# Shaping an antibody against a Sporichthya rhodanese-like protein

The starting design is an antibody Fv modelled against helices and loops of a rhodanese-like domain-containing protein from Sporichthya. All structures and binding effects here are inferred by computation, not observed.

Starting design: VH: QVQLQQSGADLVRPGASVKLSCTASGFTIIDDRMHWVKQRPEQGLEWIGRIYPDVGSTKYAPKFQDKATLTADTSSNTAYLQLSSLTSEDTAVYYCGRLDYRDSWGQGTTLTVSS VL: DIVMTQSQKLMSTSVGDRVSITCKASQIIIINVAWYQQKPGQSPKPLIYLISKRHTGVPDRFTGSGSGTDFTLTINNVQSDDLADYFCLQKESPVKTFGAGTKLELK

Target, possibly a single domain: MTVTAVSPCLGFDLDAPVLSLSRSALLEAQARGAVVLDTRDAERFAAGHWPGSVNIALDGPFALQATLAFCGNAEIALICDPGTEVEARNQLGGLGLHRVCGVLAGGLGPLDAHRLVTGLANESARTA

Folding the sequences together gives this model.
Amino acid sequence: MTVTAVSPCLGFDLDAPVLSLSRSALLEAQARGAVVLDTRDAERFAAGHWPGSVNIALDGPFALQATLAFCGNAEIALICDPGTEVEARNQLGGLGLHRVCGVLAGGLGPLDAHRLVTGLANESARTA
Amino acid sequence: QVQLQQSGADLVRPGASVKLSCTASGFTIIDDRMHWVKQRPEQGLEWIGRIYPDVGSTKYAPKFQDKATLTADTSSNTAYLQLSSLTSEDTAVYYCGRLDYRDSWGQGTTLTVSS
Amino acid sequence: DIVMTQSQKLMSTSVGDRVSITCKASQIIIINVAWYQQKPGQSPKPLIYLISKRHTGVPDRFTGSGSGTDFTLTINNVQSDDLADYFCLQKESPVKTFGAGTKLELK
Repeated sequence: MTVTAVSPCLGFDLDAPVLSLSRSALLEAQARGAVVLDTRDAERFAAGHWPGSVNIALDGPFALQATLAFCGNAEIALICDPGTEVEARNQLGGLGLHRVCGVLAGGLGPLDAHRLVTGLANESARTA
Repeated sequence: QVQLQQSGADLVRPGASVKLSCTASGFTIIDDRMHWVKQRPEQGLEWIGRIYPDVGSTKYAPKFQDKATLTADTSSNTAYLQLSSLTSEDTAVYYCGRLDYRDSWGQGTTLTVSS
Repeated sequence: DIVMTQSQKLMSTSVGDRVSITCKASQIIIINVAWYQQKPGQSPKPLIYLISKRHTGVPDRFTGSGSGTDFTLTINNVQSDDLADYFCLQKESPVKTFGAGTKLELK
């Protein structure tokens, strides 16, 4: 029996656009075990972030920190500053992290305030 | 159709300050990080710093920490490099640009510091 | 700061040759190495990012390679239009640094 699997996290093609995720799609990805990776700087993350998300600032040593945080076939859903989504996906893909399923459409905004939490990142992604 | 149009050449006296501009078209700078680079023939290319105009966040190379100030005006889609306490060592071509996957550079601004 | 060293300041070549320009980092770089071409009187033009990915419009005779601290830009079948200065850049750290450059000229 042949299983034809099409990954819902398409597009390890460094030239392709990153798939946009609705809030409900992000919740579904997270529920199935995707790590929500927030690439904003640490100050903005601490001030308010998606519950259960991990922070690795794109403007910091992103590639090193991502290598340390993720192992194997981690599925990743992104939260980025607008305009930085493809750069983040491209660096992850270059590290062999090919299962980037998409990015939260438009990034975090004021309408998300009711669901955000404050403080330091969850480090659970290191145990996957 | 991405363009970064930089201000024209400038001749200034030692000790003065100057503010160089970089106006983007084909993209909005609020969605990007704007970098500045200095070039002298003997020193090659030196990264000065970058600004993220959305929040005004800046990062500078240590050599430029007390020399350069990066600002941006998102309403005019323009990034600025201010250089203070000018000396002959500041005579150079200055570039603005994006250094990510959408790498693009302005045409450069020649600054001459002379008595 | 990560120091990027291009040990050859000047390389002489002939049309049709294969040329390798090297760049050595003072620390391990995971992936964020880029290469630029600059001709006299022009701004730098991007060639390579993420060690080996060509920017759009860059001919396939330009290839990037390397790992750890050692990175190489290779130009196969050198054309007269390839005569320029070539710079590596590391973007791995928050403070970006360029190599000093390698000038490629015809014999």

H: and L: mark the binder's heavy and light chains, each numbered sequentially; target residues have no prefix. H:R33 and H:R50 form salt bridges with D59, H:Y52 rests on D81, and H:Y101 covers V86 and E87. L:I30 meets A63 and L64, L:I31 meets G94 and L95, and L:N32 hydrogen-bonds to Q91.

## Design 1

How would I to E at position L:31, Y to D at L:49 and L to T at L:50 change the interaction?

They would greatly weaken predicted binding. No reliable pose emerges. Glutamate plausibly suits nonpolar L95 poorly, though the replacements beside D15 and N90 may also matter.

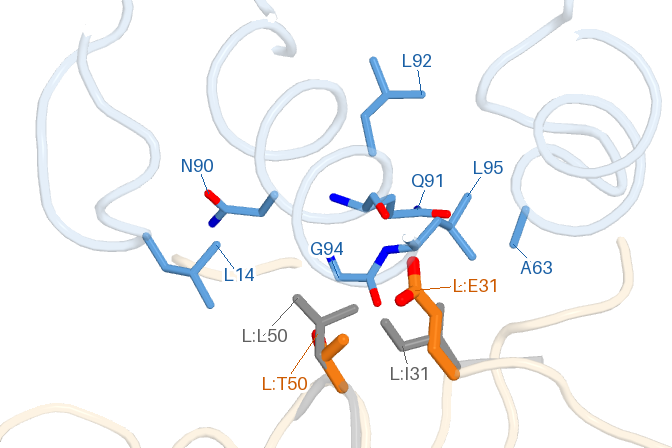
I to E at L:31 and L to T at L:50 are overlaid near N90 and L95, with old side chains gray, new orange and target residues blue. These views use one predicted model apiece and draw its polar contacts as dashes; some don't hold up in repeat predictions, and the text doesn't count them.

## Design 2

Does binding rise after D to W at position H:31, I to L at L:30 and L to P at L:50?

No, predicted binding falls steeply, leaving the placement uncertain. The original residues lie by P82, L64 and N90, respectively. Proline may distort its loop.

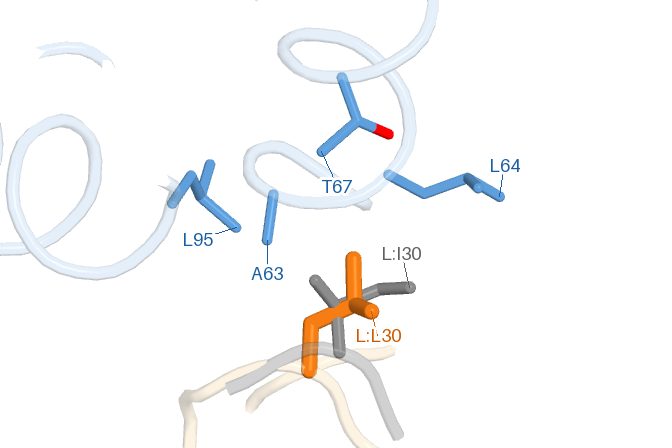
I to L at L:30 appears beside A63 and L64.

## Design 3

With R to Y at position H:33, Y to N at H:52, Y to R at L:49 and P to L at L:94, does the binder hold less or more avidly?

Far less avidly, by prediction. The side chains engaging D59 and D81 change together, and without a dependable pose the cause stays open.

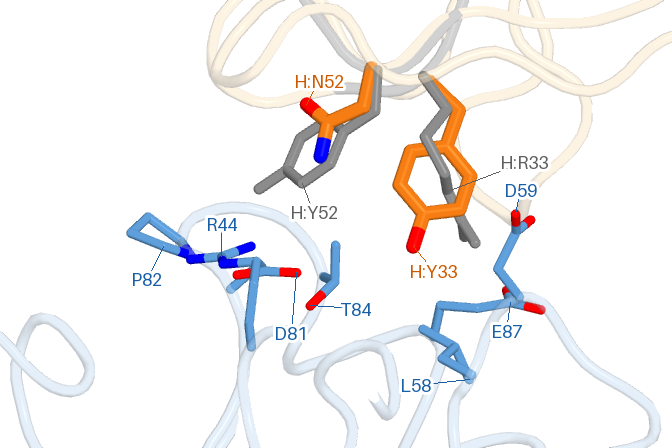
R to Y at H:33 and Y to N at H:52 are overlaid near D59 and D81.

## Design 4

Is affinity lost with Y to W at position H:52, Y to F at H:101 and N to L at L:32?

Yes, much predicted affinity is lost. No convincing complex forms. Leucine's side chain cannot hydrogen-bond to Q91, which may contribute.

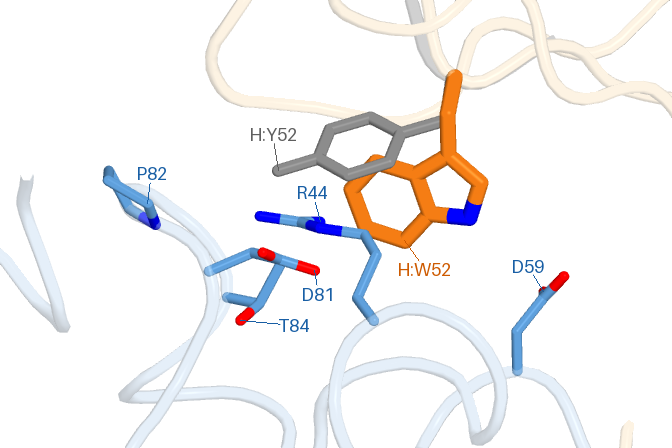
Y to W at H:52 is overlaid near D81 and P82.

## Design 5

Does R to Y at position H:33 alone strengthen, weaken or preserve binding?

It strengthens it greatly, by this estimate, and becomes the running best. Tyrosine trades the D59 salt bridge for packing against D59 and T84. With H:R50 still pairing with D59, a ring may be more useful here than another charge.

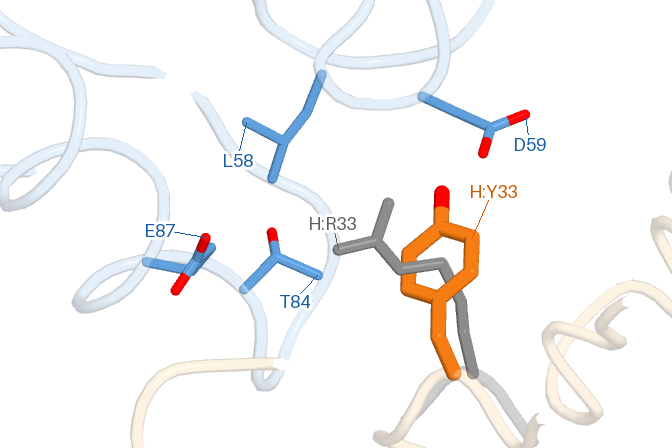
R to Y at H:33 appears beside D59 and T84.

## Design 6

How would Y to N at position H:33, D to R at H:100 and R to K at H:102 change the interaction?

They would sharply weaken predicted binding. H:N33 hydrogen-bonds to D59 and H:K102 pairs with D15, but these gains apparently cannot offset losing the ring's packing and the bonds to the P82 and G83 backbone.

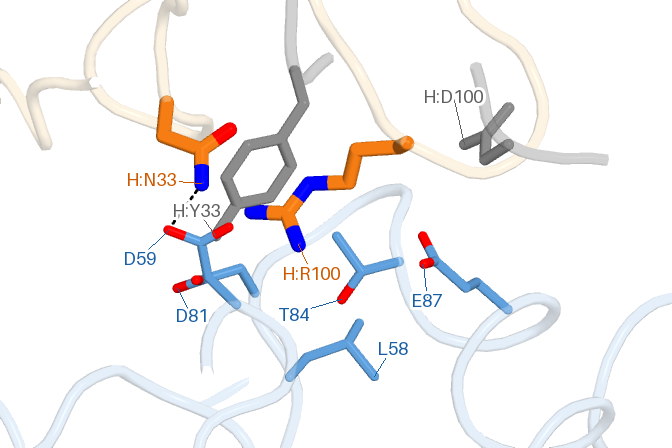
D to R at H:100 and Y to N at H:33 appear near D59, T84 and E87.

## Design 7

Does binding rise after D to P at position H:31, Y to L at H:33, Y to I at H:52 and V to L at H:55?

No, computed binding falls heavily. H:L33 misses T84, and H:I52 lets go of D81 and P82. Despite a new salt bridge between H:D54 and R44, aliphatic side chains seem poor substitutes for these tyrosines.

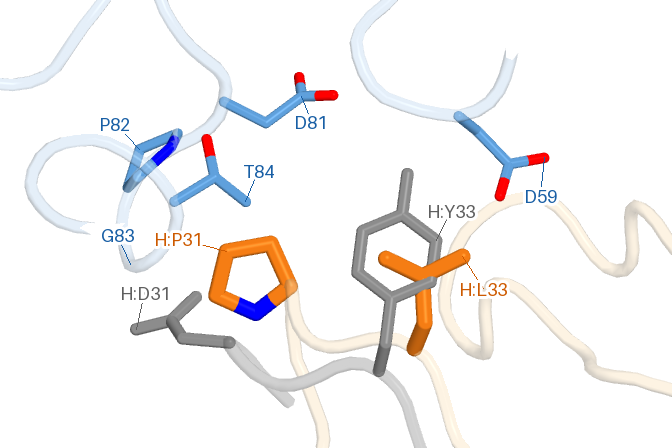
D to P at H:31 and Y to L at H:33 appear near D59 and P82.

## Design 8

With D to Y at position H:100, N to I at L:32 and K to Y at L:53, does the binder hold less or more avidly?

Far less avidly, as modelled. Packing extends to L58, C9 and L10, but hydrogen bonds to Q91, P82 and G83 disappear, perhaps leaving polar groups unsatisfied.

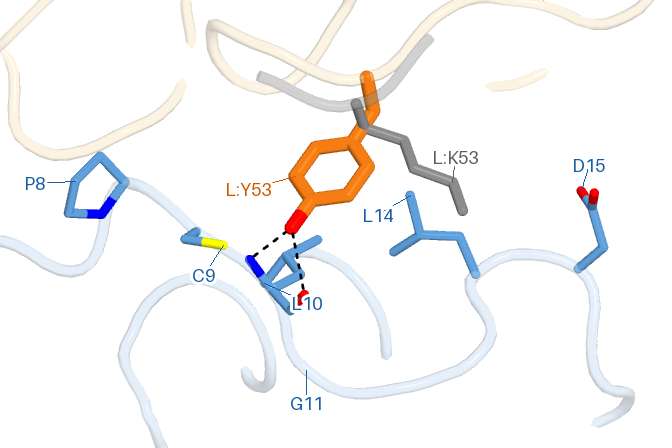
K to Y at L:53 appears beside C9, L10 and L14.

## Design 9

Is affinity lost with V to T at position H:55?

Yes, predicted affinity drops sharply, and the pose becomes uncertain. Valine lies against R44. Threonine has a similar shape but swaps a methyl for a hydroxyl, suggesting that nonpolar contact matters here.

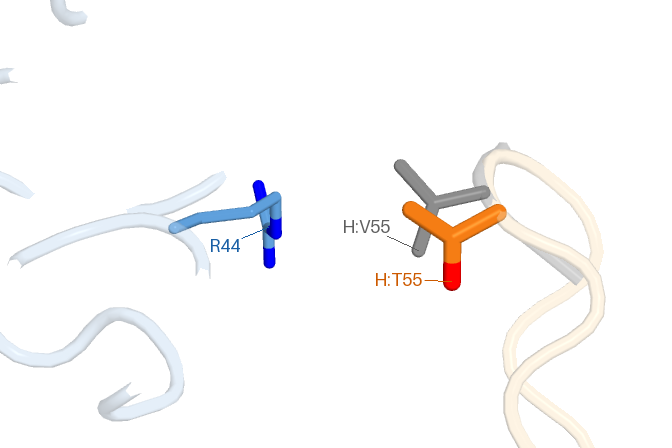
V to T at H:55 is overlaid beside R44.

## Design 10

Do D to P at position H:31, Y to T at H:101, N to G at L:32 and E to R at L:92 strengthen, weaken or preserve binding?

They weaken it greatly, by this estimate. No trustworthy pose remains. Removing the ring over V86 and the amide bonded to Q91 could both contribute.

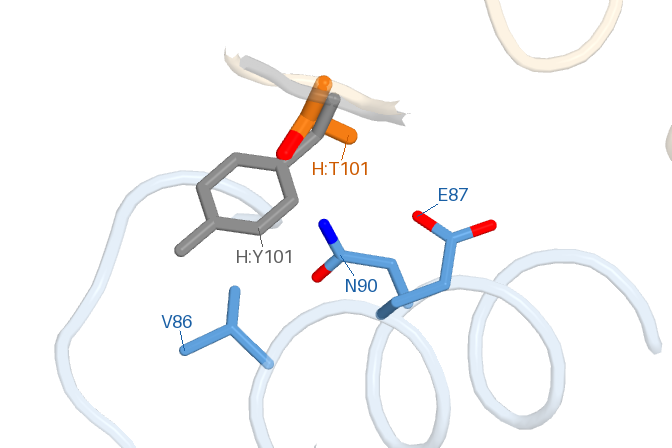
Y to T at H:101 is overlaid near V86 and E87.

## Design 11

How would Y to N at position H:52, N to S at L:32, Y to K at L:49 and P to S at L:94 change the interaction?

They would severely weaken modelled binding. L:K49 gains a salt bridge with D15, but H:N52 and L:S32 seem too short to keep the hydrogen bonds to P82 and Q91.

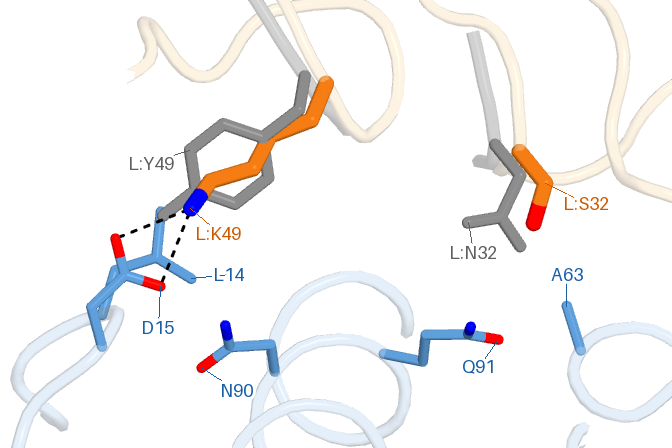
Y to K at L:49 and N to S at L:32 appear near D15 and Q91.

## Design 12

Does binding rise after R to L at position H:50, Y to F at H:52, R to K at H:102 and K to A at L:53?

No, expected binding falls steeply, with no settled placement. Leucine cannot form the D59 salt bridge, and phenylalanine lacks a hydroxyl for the P82 backbone; either might matter.

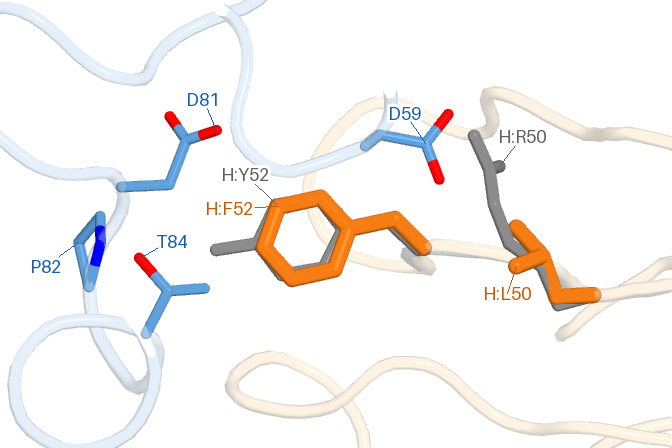
Y to F at H:52 and R to L at H:50 are overlaid near D59 and P82.

## Design 13

With R to Y at position H:50, D to T at H:100 and R to A at H:102, does the binder hold less or more avidly?

Less avidly, by prediction. It sits differently, with H:Y50 on E43 and H:T100 on A47, possibly because the arginines no longer anchor it to D59 and G83.

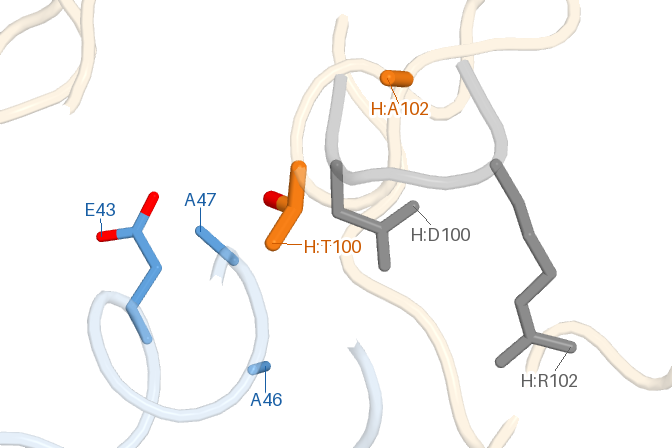
D to T at H:100 and R to A at H:102 appear in the new pose with E43 and A47.

## Design 14

Is affinity lost with D to Y at position H:31, Y to K at H:52, Y to A at H:101 and P to K at L:94?

Yes, computed affinity falls greatly. L:K94 pairs with D59, but the binder shifts, and the replaced heavy-chain positions leave P82 and E87 for the stretch from T118 to R126. The lost tyrosines may help set its orientation.

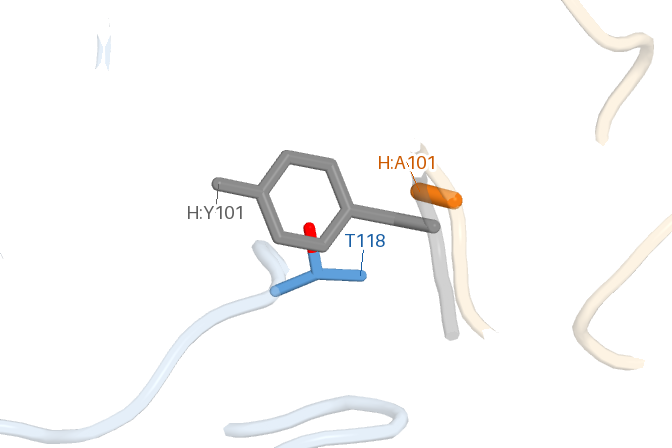
Y to A at H:101 appears in the new pose beside T118.

## Design 15

Does K to S at position L:53 strengthen, weaken or preserve binding?

It roughly preserves it, by this estimate, and design 5 remains the running best. Serine only grazes L14, so lysine's packing there seems dispensable.

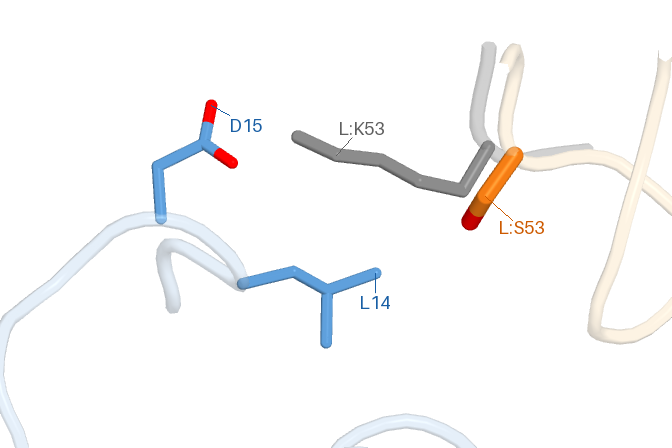
K to S at L:53 appears beside L14 and D15.

## Design 16

How would D to S at position H:32, Y to N at H:101, I to L at L:31 and K to N at L:53 change the interaction?

They would strengthen predicted binding, and all enter the running best. H:N101 gives up ring packing but hydrogen-bonds to D15, keeping its backbone bond to E87. L:L31 exchanges A63 for Q91, L:N53 bonds to the L10 backbone, and H:D100 no longer holds its charge close to E87. No single replacement can take the credit.

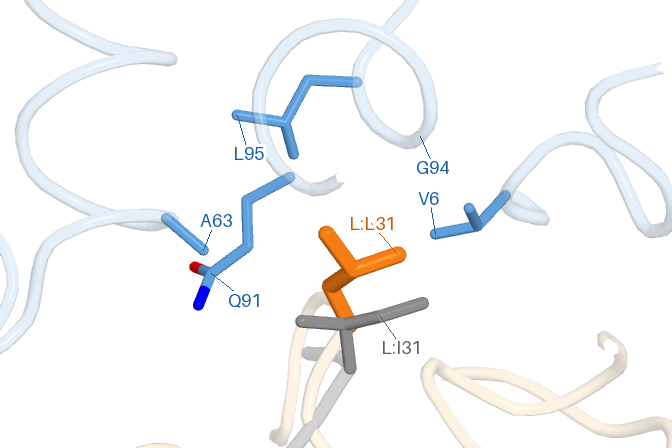
I to L at L:31 appears beside Q91, G94 and L95.

## Design 17

Does binding rise after I to V at position H:29, I to N at H:30 and D to G at H:54?

Yes, predicted binding rises, and all are kept. H:D54 only brushes P82, and none of the new residues steadily touches the target, so contacts do not explain the gain.

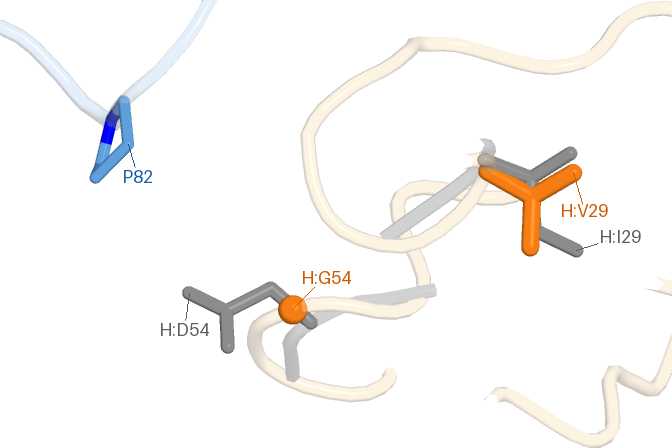
D to G at H:54 and I to V at H:29 appear with P82.

## What the target wants

Design 17 is the overall best, predicted to bind far better than the start. It carries the replacements from designs 5, 16 and 17.

Final design: VH: QVQLQQSGADLVRPGASVKLSCTASGFTVNDSYMHWVKQRPEQGLEWIGRIYPGVGSTKYAPKFQDKATLTADTSSNTAYLQLSSLTSEDTAVYYCGRLDNRDSWGQGTTLTVSS VL: DIVMTQSQKLMSTSVGDRVSITCKASQIIILNVAWYQQKPGQSPKPLIYLISNRHTGVPDRFTGSGSGTDFTLTINNVQSDDLADYFCLQKESPVKTFGAGTKLELK

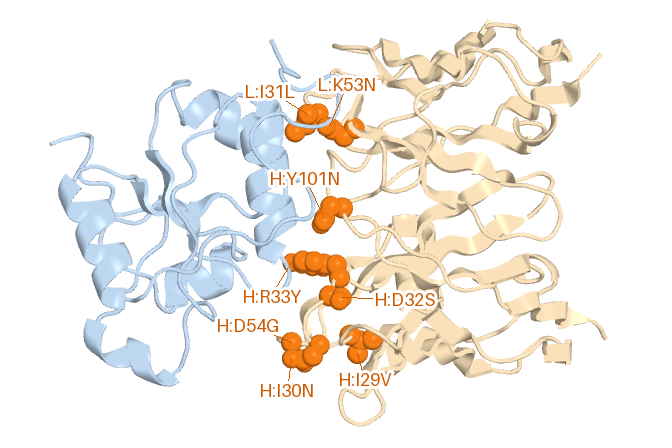
The final complex shows the target in pale blue, the binder in pale orange and changed side chains as orange spheres.

In the heavy chain, the predictions favor positive charges at H:50 and H:59 facing target D59, tyrosine at H:33 against D59 and T84, tyrosine at H:52 reaching D81 and P82, and nonpolar valine at H:55 against R44. Asparagine fits H:101, between D15 and E87.

In the light chain, they favor aliphatic residues at L:30 and L:31 against L64 and L95, an amide at L:32 for Q91, and L:Y49 and L:L50 by N90. L:53 tolerates small polar residues.

They disfavor threonine at H:55, aliphatic substitutes for H:Y33 and H:Y52, and trading established hydrogen bonds for bulk or new salt bridges. Only H:33, H:55 and L:53 are tested alone, so the other preferences are more tentative.